The starting design was a 115-residue nanobody against the TRAM domain of RimO, the ribosomal protein uS12 methylthiotransferase of Bacteroides fragilis.

Target: ASKVGQKMKVIIDRIEGEYYIGRTEFDSPEVDPEVLIRCEGDNLMIGNFYQVQVIDSDEFDLFGEII

Starting nanobody: QVQLQESGGGLVQAGGSLRLSCAVSGIAADRLIVYWYRQAPGKQRELVAIISRNGYIVYADSAKGRFTISRDNTKNTVYLQMDNLKPEDTAVYYCNAIRRRRPYWGQGTQVTVSS

Nothing was measured in the lab: every structure and outcome came from computational prediction. Residues are numbered sequentially along each chain, not by an antibody scheme.

The nanobody sat on an acidic, largely strand-built surface. CDR2 lay along the target's Gln53, Ile55 and Asp56, CDR1 reached Phe63 and Arg38, and CDR3 covered Tyr19, Arg38 and a cluster of carboxylates. From the framework, Tyr37 hydrogen-bonded to the target's Glu40.

## Round 1: positions 98 and 101

Two CDR3 mutations came first, isoleucine 98 to glutamate and arginine 101 to aspartate. Ile98 had rested on the target's Tyr19 and Arg38, while Arg101 formed salt bridges with its Glu16, Glu34 and Asp61. Predicted affinity decreased, and no reliable pose emerged. Aspartate facing three carboxylates was probably repelled, though either mutation could have contributed.

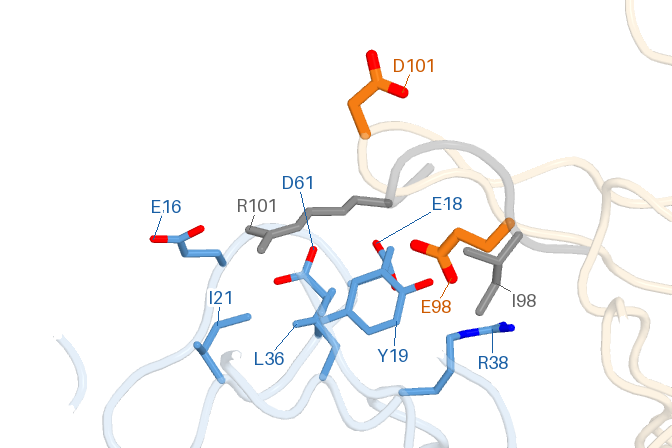
Glu98 and Asp101 near the target's Glu16, Tyr19, Arg38 and Asp61, with old side chains gray, new ones orange and target residues blue. Only one of the repeated predictions is pictured each time, with dashes for its possible hydrogen bonds; the description keeps to bonds found in a majority of the models.

## Round 2: positions 50 and 52

CDR2 was mutated next, isoleucine 50 to glutamate and serine 52 to methionine. Ile50 had packed against the target's Ile55 and Glu65, and Ser52 had touched Asp56 and hydrogen-bonded to the Ile55 backbone. The pair lowered predicted affinity and left the pose uncertain. Glutamate may have repelled Glu65, and methionine could not supply serine's hydrogen bond.

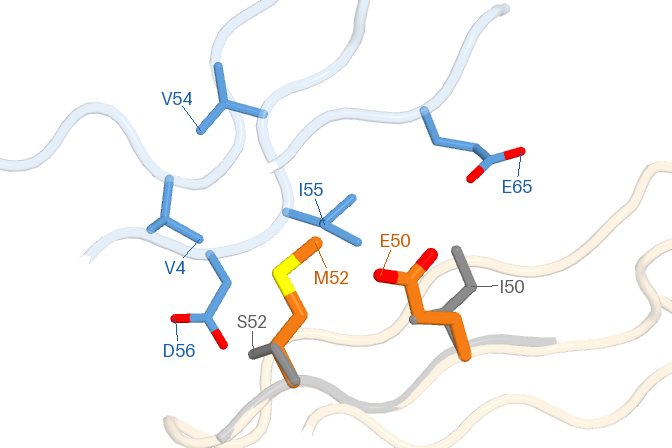
Glu50 and Met52, laid onto the earlier pose, beside the target's Ile55, Asp56 and Glu65.

## Round 3: positions 31 and 100

This round changed arginine 31 to lysine and arginine 100 to glycine, neither arginine having had a steady target contact. Predicted affinity increased, and both mutations were kept. Lys31 stayed out of contact, and Gly100 only grazed the target's Tyr19 and Phe63. In the framework, Arg45 gained a salt bridge to the target's Glu40 and Trp105 a hydrogen bond to Glu18, while Tyr37 lost its bond to Glu40. Glycine may have let CDR3 settle differently, but its effect was not isolated.

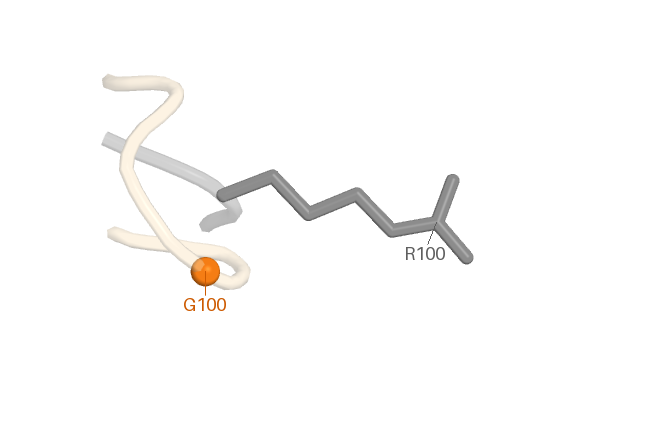
The mutation of arginine 100 to glycine, with no target residue close enough to draw.

## Round 4: position 52

Serine 52 to asparagine altered a residue that by now only packed on the target's Asp56. Predicted affinity rose, making this the best design so far. Asn52 kept that contact and restored the hydrogen bond to the target's Ile55 backbone, plausibly because its amide reached farther than a hydroxyl. Elsewhere, the nanobody's Ile98 picked up the target's Phe63, and its Arg53 stopped packing on Asp56.

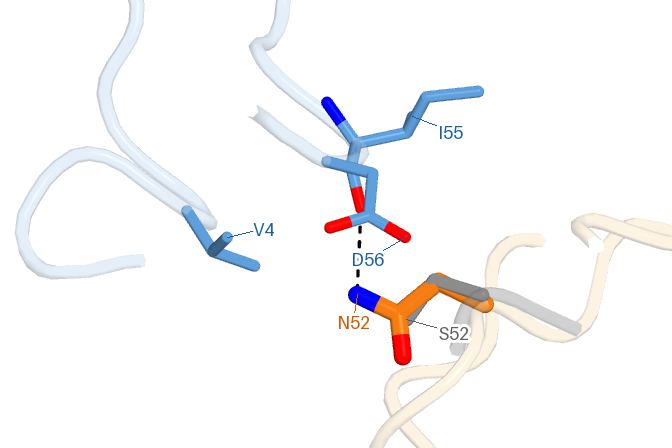
Serine 52 to asparagine, beside the target's Val4, Ile55 and Asp56.

## Round 5: positions 58 and 96

Valine 58 to threonine was paired with asparagine 96 to serine. Val58 had brushed the target's Gln53 and Ile55, and Asn96 had hydrogen-bonded to its Arg38. An increase in predicted affinity carried both forward. The new residues made the same contacts as the old, which left the gain unexplained.

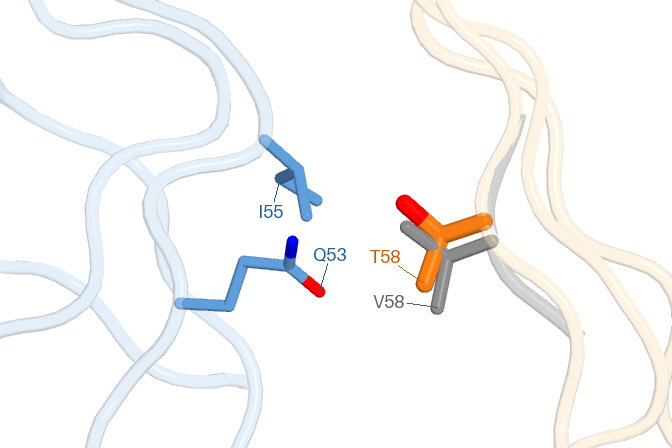
Valine 58 to threonine, near the target's Gln53 and Ile55.

## Round 6: positions 33 and 52

The next mutations were isoleucine 33 to proline and asparagine 52 to phenylalanine. Ile33 had lain against the target's Asp56 and Phe63, and Asn52 had bonded to the Ile55 backbone. Predicted affinity fell sharply, with no dependable pose. Proline might have distorted CDR1, and phenylalanine put a bulky ring where a hydrogen-bond donor had been.

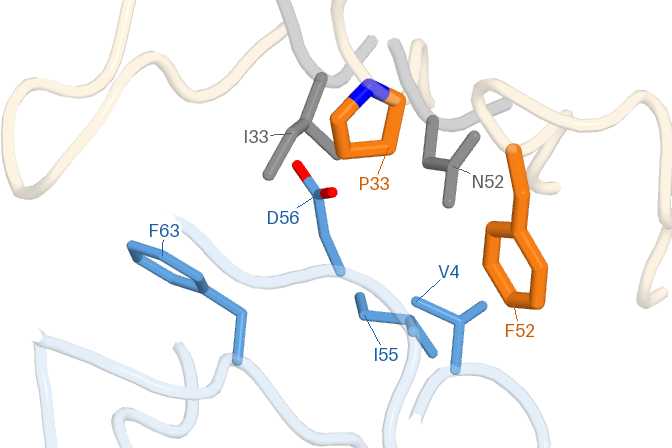
Pro33 and Phe52 with the target's Ile55, Asp56 and Phe63.

## Round 7: position 50

Isoleucine 50 to tyrosine enlarged the side chain lying on the target's Ile55 and Glu65. The result was a large decrease in predicted affinity and an unresolved pose. Together with the earlier glutamate variant, this suggested a snug site suited to a compact hydrophobic residue.

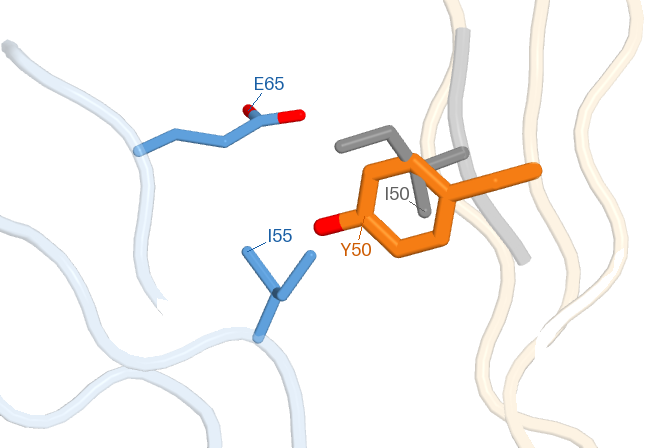
Isoleucine 50 to tyrosine, next to the target's Ile55 and Glu65.

## Round 8: position 33

Isoleucine 33 to arginine placed a positive charge at the contact with the target's Asp56 and Phe63. Predicted affinity dropped steeply, and the nanobody could not be placed with confidence. Despite the nearby acid, isoleucine's shape and nonpolar packing apparently mattered more than a possible salt bridge.

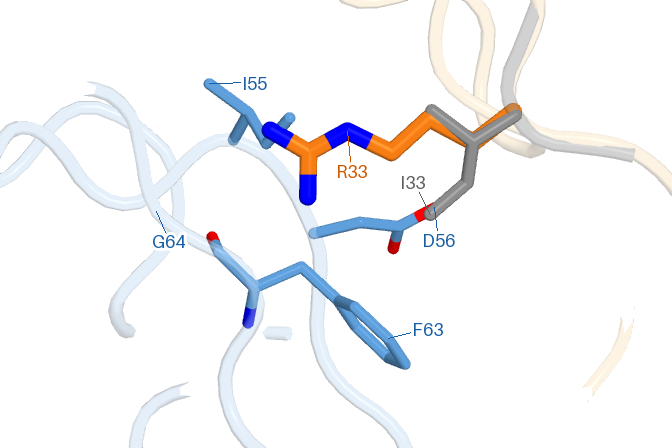
Arg33, laid onto the earlier pose, near the target's Asp56 and Phe63.

## Round 9: position 98

Isoleucine 98 to threonine changed a residue packed among the target's Tyr19, Arg38 and Phe63. Predicted affinity increased, and this became the best design so far. Thr98 still packed on both rings and now hydrogen-bonded to Tyr19 and Arg38. The nanobody's Ala97 backbone also bonded to Arg38 and its Pro103 met Tyr19, although its Tyr35 lost contact with Ile55 and its Arg101 a backbone bond to Tyr19. Threonine probably suited this partly polar site by keeping a branched shape while adding a hydroxyl.

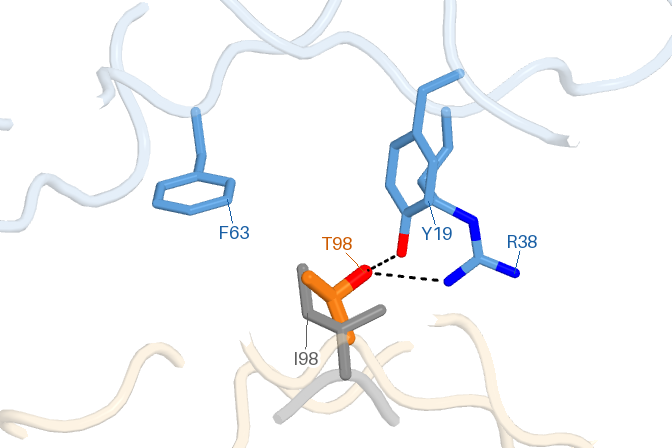
Isoleucine 98 to threonine, among the target's Tyr19, Arg38 and Phe63.

## Round 10: positions 101 and 102

CDR3 then received arginine 101 to isoleucine and arginine 102 to phenylalanine. Arg101 had bridged the target's Glu16, Glu34 and Asp61, and the Arg102 backbone had bonded to its Tyr19. Predicted affinity decreased greatly. Ile101 touched only Tyr19, Phe102 held no steady contact, and several hydrogen bonds elsewhere disappeared. Losing the salt bridges was the likeliest cause, consistent with round 1, though position 101 was never mutated alone.

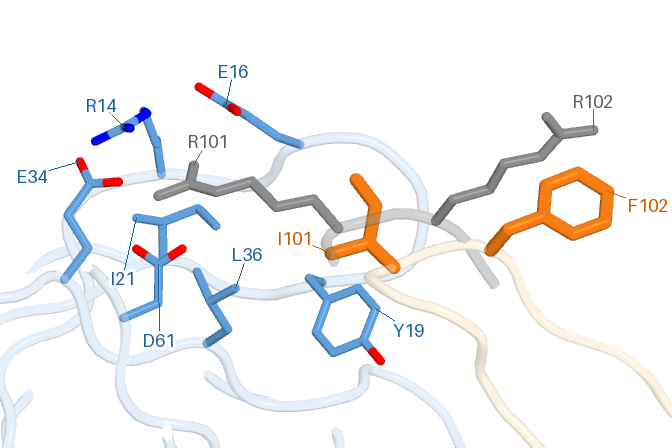
Ile101 and Phe102 with the target's Glu16, Tyr19, Glu34 and Asp61.

## Round 11: position 34

In CDR1, valine 34 to methionine replaced a residue with no steady target contact. Predicted affinity was essentially unchanged, so valine stayed. Methionine did not engage the target either.

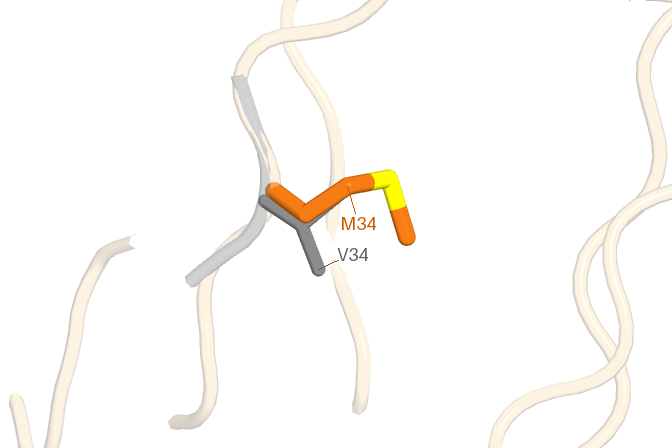
Valine 34 to methionine, with no target residue within drawing range.

## Round 12: positions 30 and 54

Aspartate 30 to serine and asparagine 54 to threonine involved two loop residues without lasting target contacts. Predicted affinity held level, and neither was kept. Both replacements also stayed clear of the target.

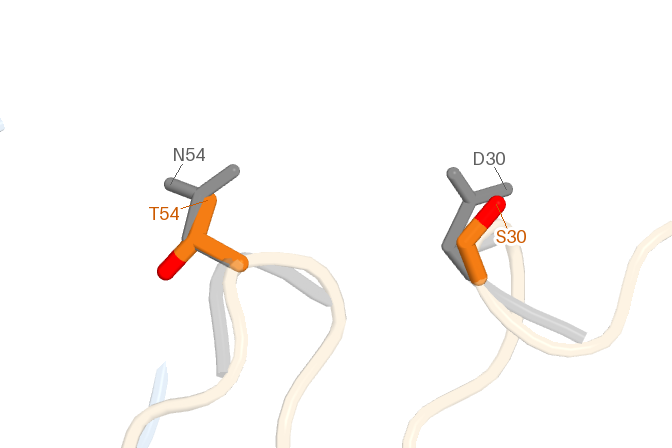
Ser30 and Thr54, with no target residue near enough to show.

## Round 13: position 35

Tyrosine 35 to arginine replaced a ring that had packed on the target's Arg38. A large fall in predicted affinity followed. Arg35 formed salt bridges with the target's Glu40 and Glu65, but it also sat against the like charge of Arg38. The nanobody lost its Ala97 bond to Arg38, its Gln44 bond to Gly41 and its Leu47 packing on Glu65. Repulsion and these losses presumably outweighed the new contacts.

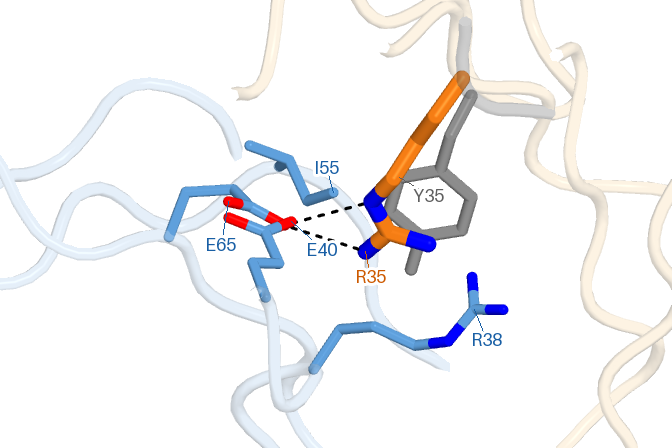
Tyrosine 35 to arginine, among the target's Arg38, Glu40 and Glu65.

## Round 14: positions 30 and 57

Aspartate 30 to serine returned alongside isoleucine 57 to leucine, neither original residue being in steady contact. Predicted affinity stayed about the same, and the pair was set aside. Neither new side chain engaged the target.

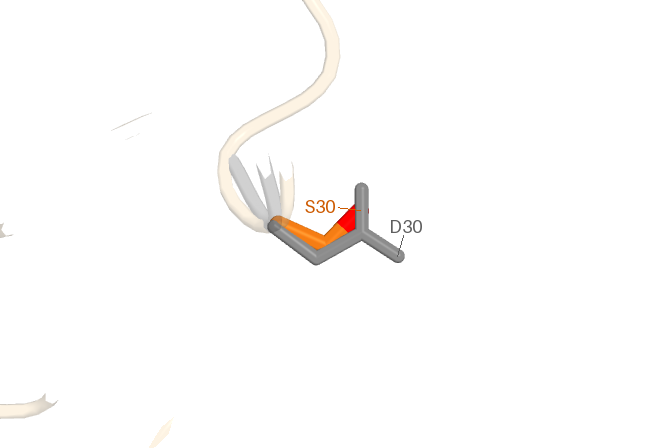
Aspartate 30 to serine, with no target residue close enough to appear.

## Round 15: position 30

Aspartate 30 to serine was then tried alone, at a position still off the interface. It made no appreciable difference to predicted affinity and was not retained. This charge probably lay too far from the target's acids to matter.

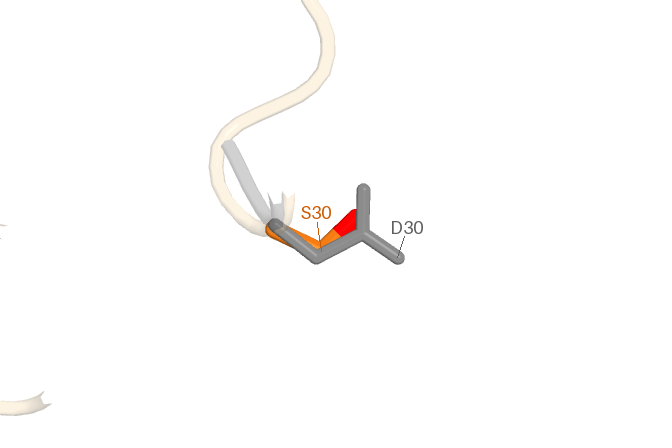
The single mutation of aspartate 30 to serine, with no target residue in range.

## Round 16: positions 33 and 35

Isoleucine 33 to arginine was combined with tyrosine 35 to phenylalanine. Ile33 had packed on the target's Asp56 and Phe63, and Tyr35 on its Arg38. Predicted affinity decreased sharply, without a trustworthy pose. Arg33 alone had done the same, so little could be inferred about removing the tyrosine hydroxyl.

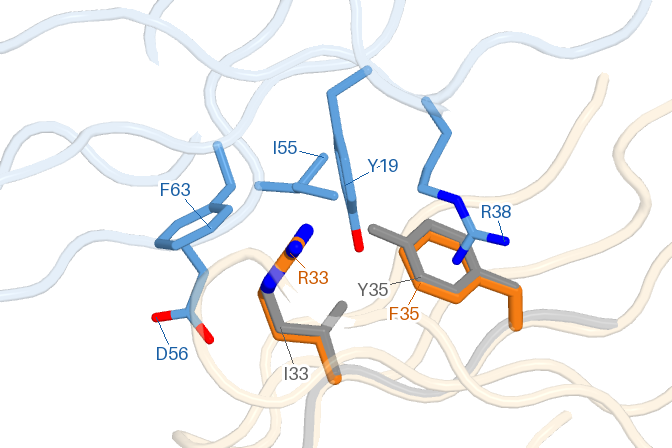
Arg33 and Phe35, laid onto the earlier pose, near the target's Arg38, Asp56 and Phe63.

## Round 17: position 54

Asparagine 54 to threonine was tested alone, at a CDR2 position lacking steady contacts. Predicted affinity showed no real change, and asparagine remained. Threonine likewise stayed off the target.

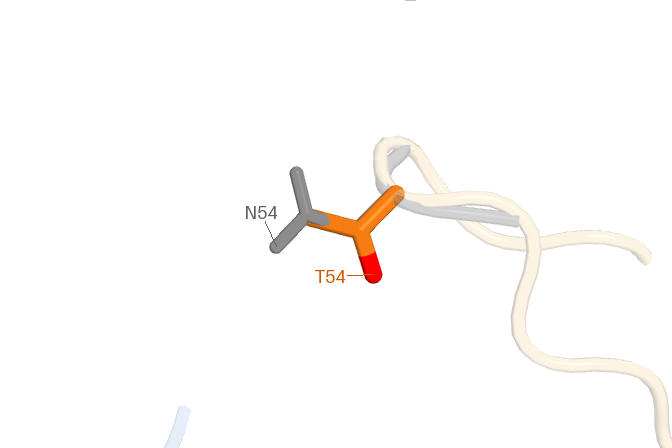
Asparagine 54 to threonine, with no target residue close enough to draw.

## The final design

The best design overall came from round 9 and carried Lys31, Asn52, Thr58, Ser96, Thr98 and Gly100. Its predicted affinity was far higher than at the start, and its interface was modelled with confidence.

Final nanobody: QVQLQESGGGLVQAGGSLRLSCAVSGIAADKLIVYWYRQAPGKQRELVAIINRNGYITYADSAKGRFTISRDNTKNTVYLQMDNLKPEDTAVYYCSATRGRRPYWGQGTQVTVSS

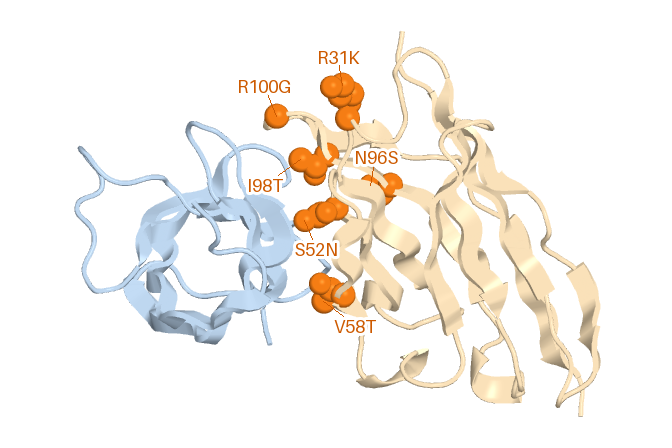
The final complex, with the target pale blue, the nanobody pale orange and the mutated side chains as orange spheres.

## What the target wants

The predictions favored compact hydrophobic residues at two nanobody positions: Ile33 against the target's Asp56 and Phe63, and Ile50 against its Ile55 and Glu65. They favored modest polar side chains at two others: Asn52 for the Ile55 backbone, and Thr98 for Tyr19 and Arg38. The target's Arg38 was best met by neutral partners, namely Tyr35, Ser96 and Thr98, while its Glu16, Glu34 and Asp61 appeared to want arginine at 101. The nanobody's Arg53, Tyr56 and framework added contacts that were never tested by mutation.

The substitutions tried at nanobody positions 30, 34, 54 and 57 hardly mattered. The predictions argued against arginine at 33 or 35, a large ring at 50 and, less certainly because they came from paired mutations, proline at 33, bulk at 52, acids at 50 or 98 and loss of the positive charge at 101. Even on this acidic target, positive charge was favored only where the immediate neighbors suited it.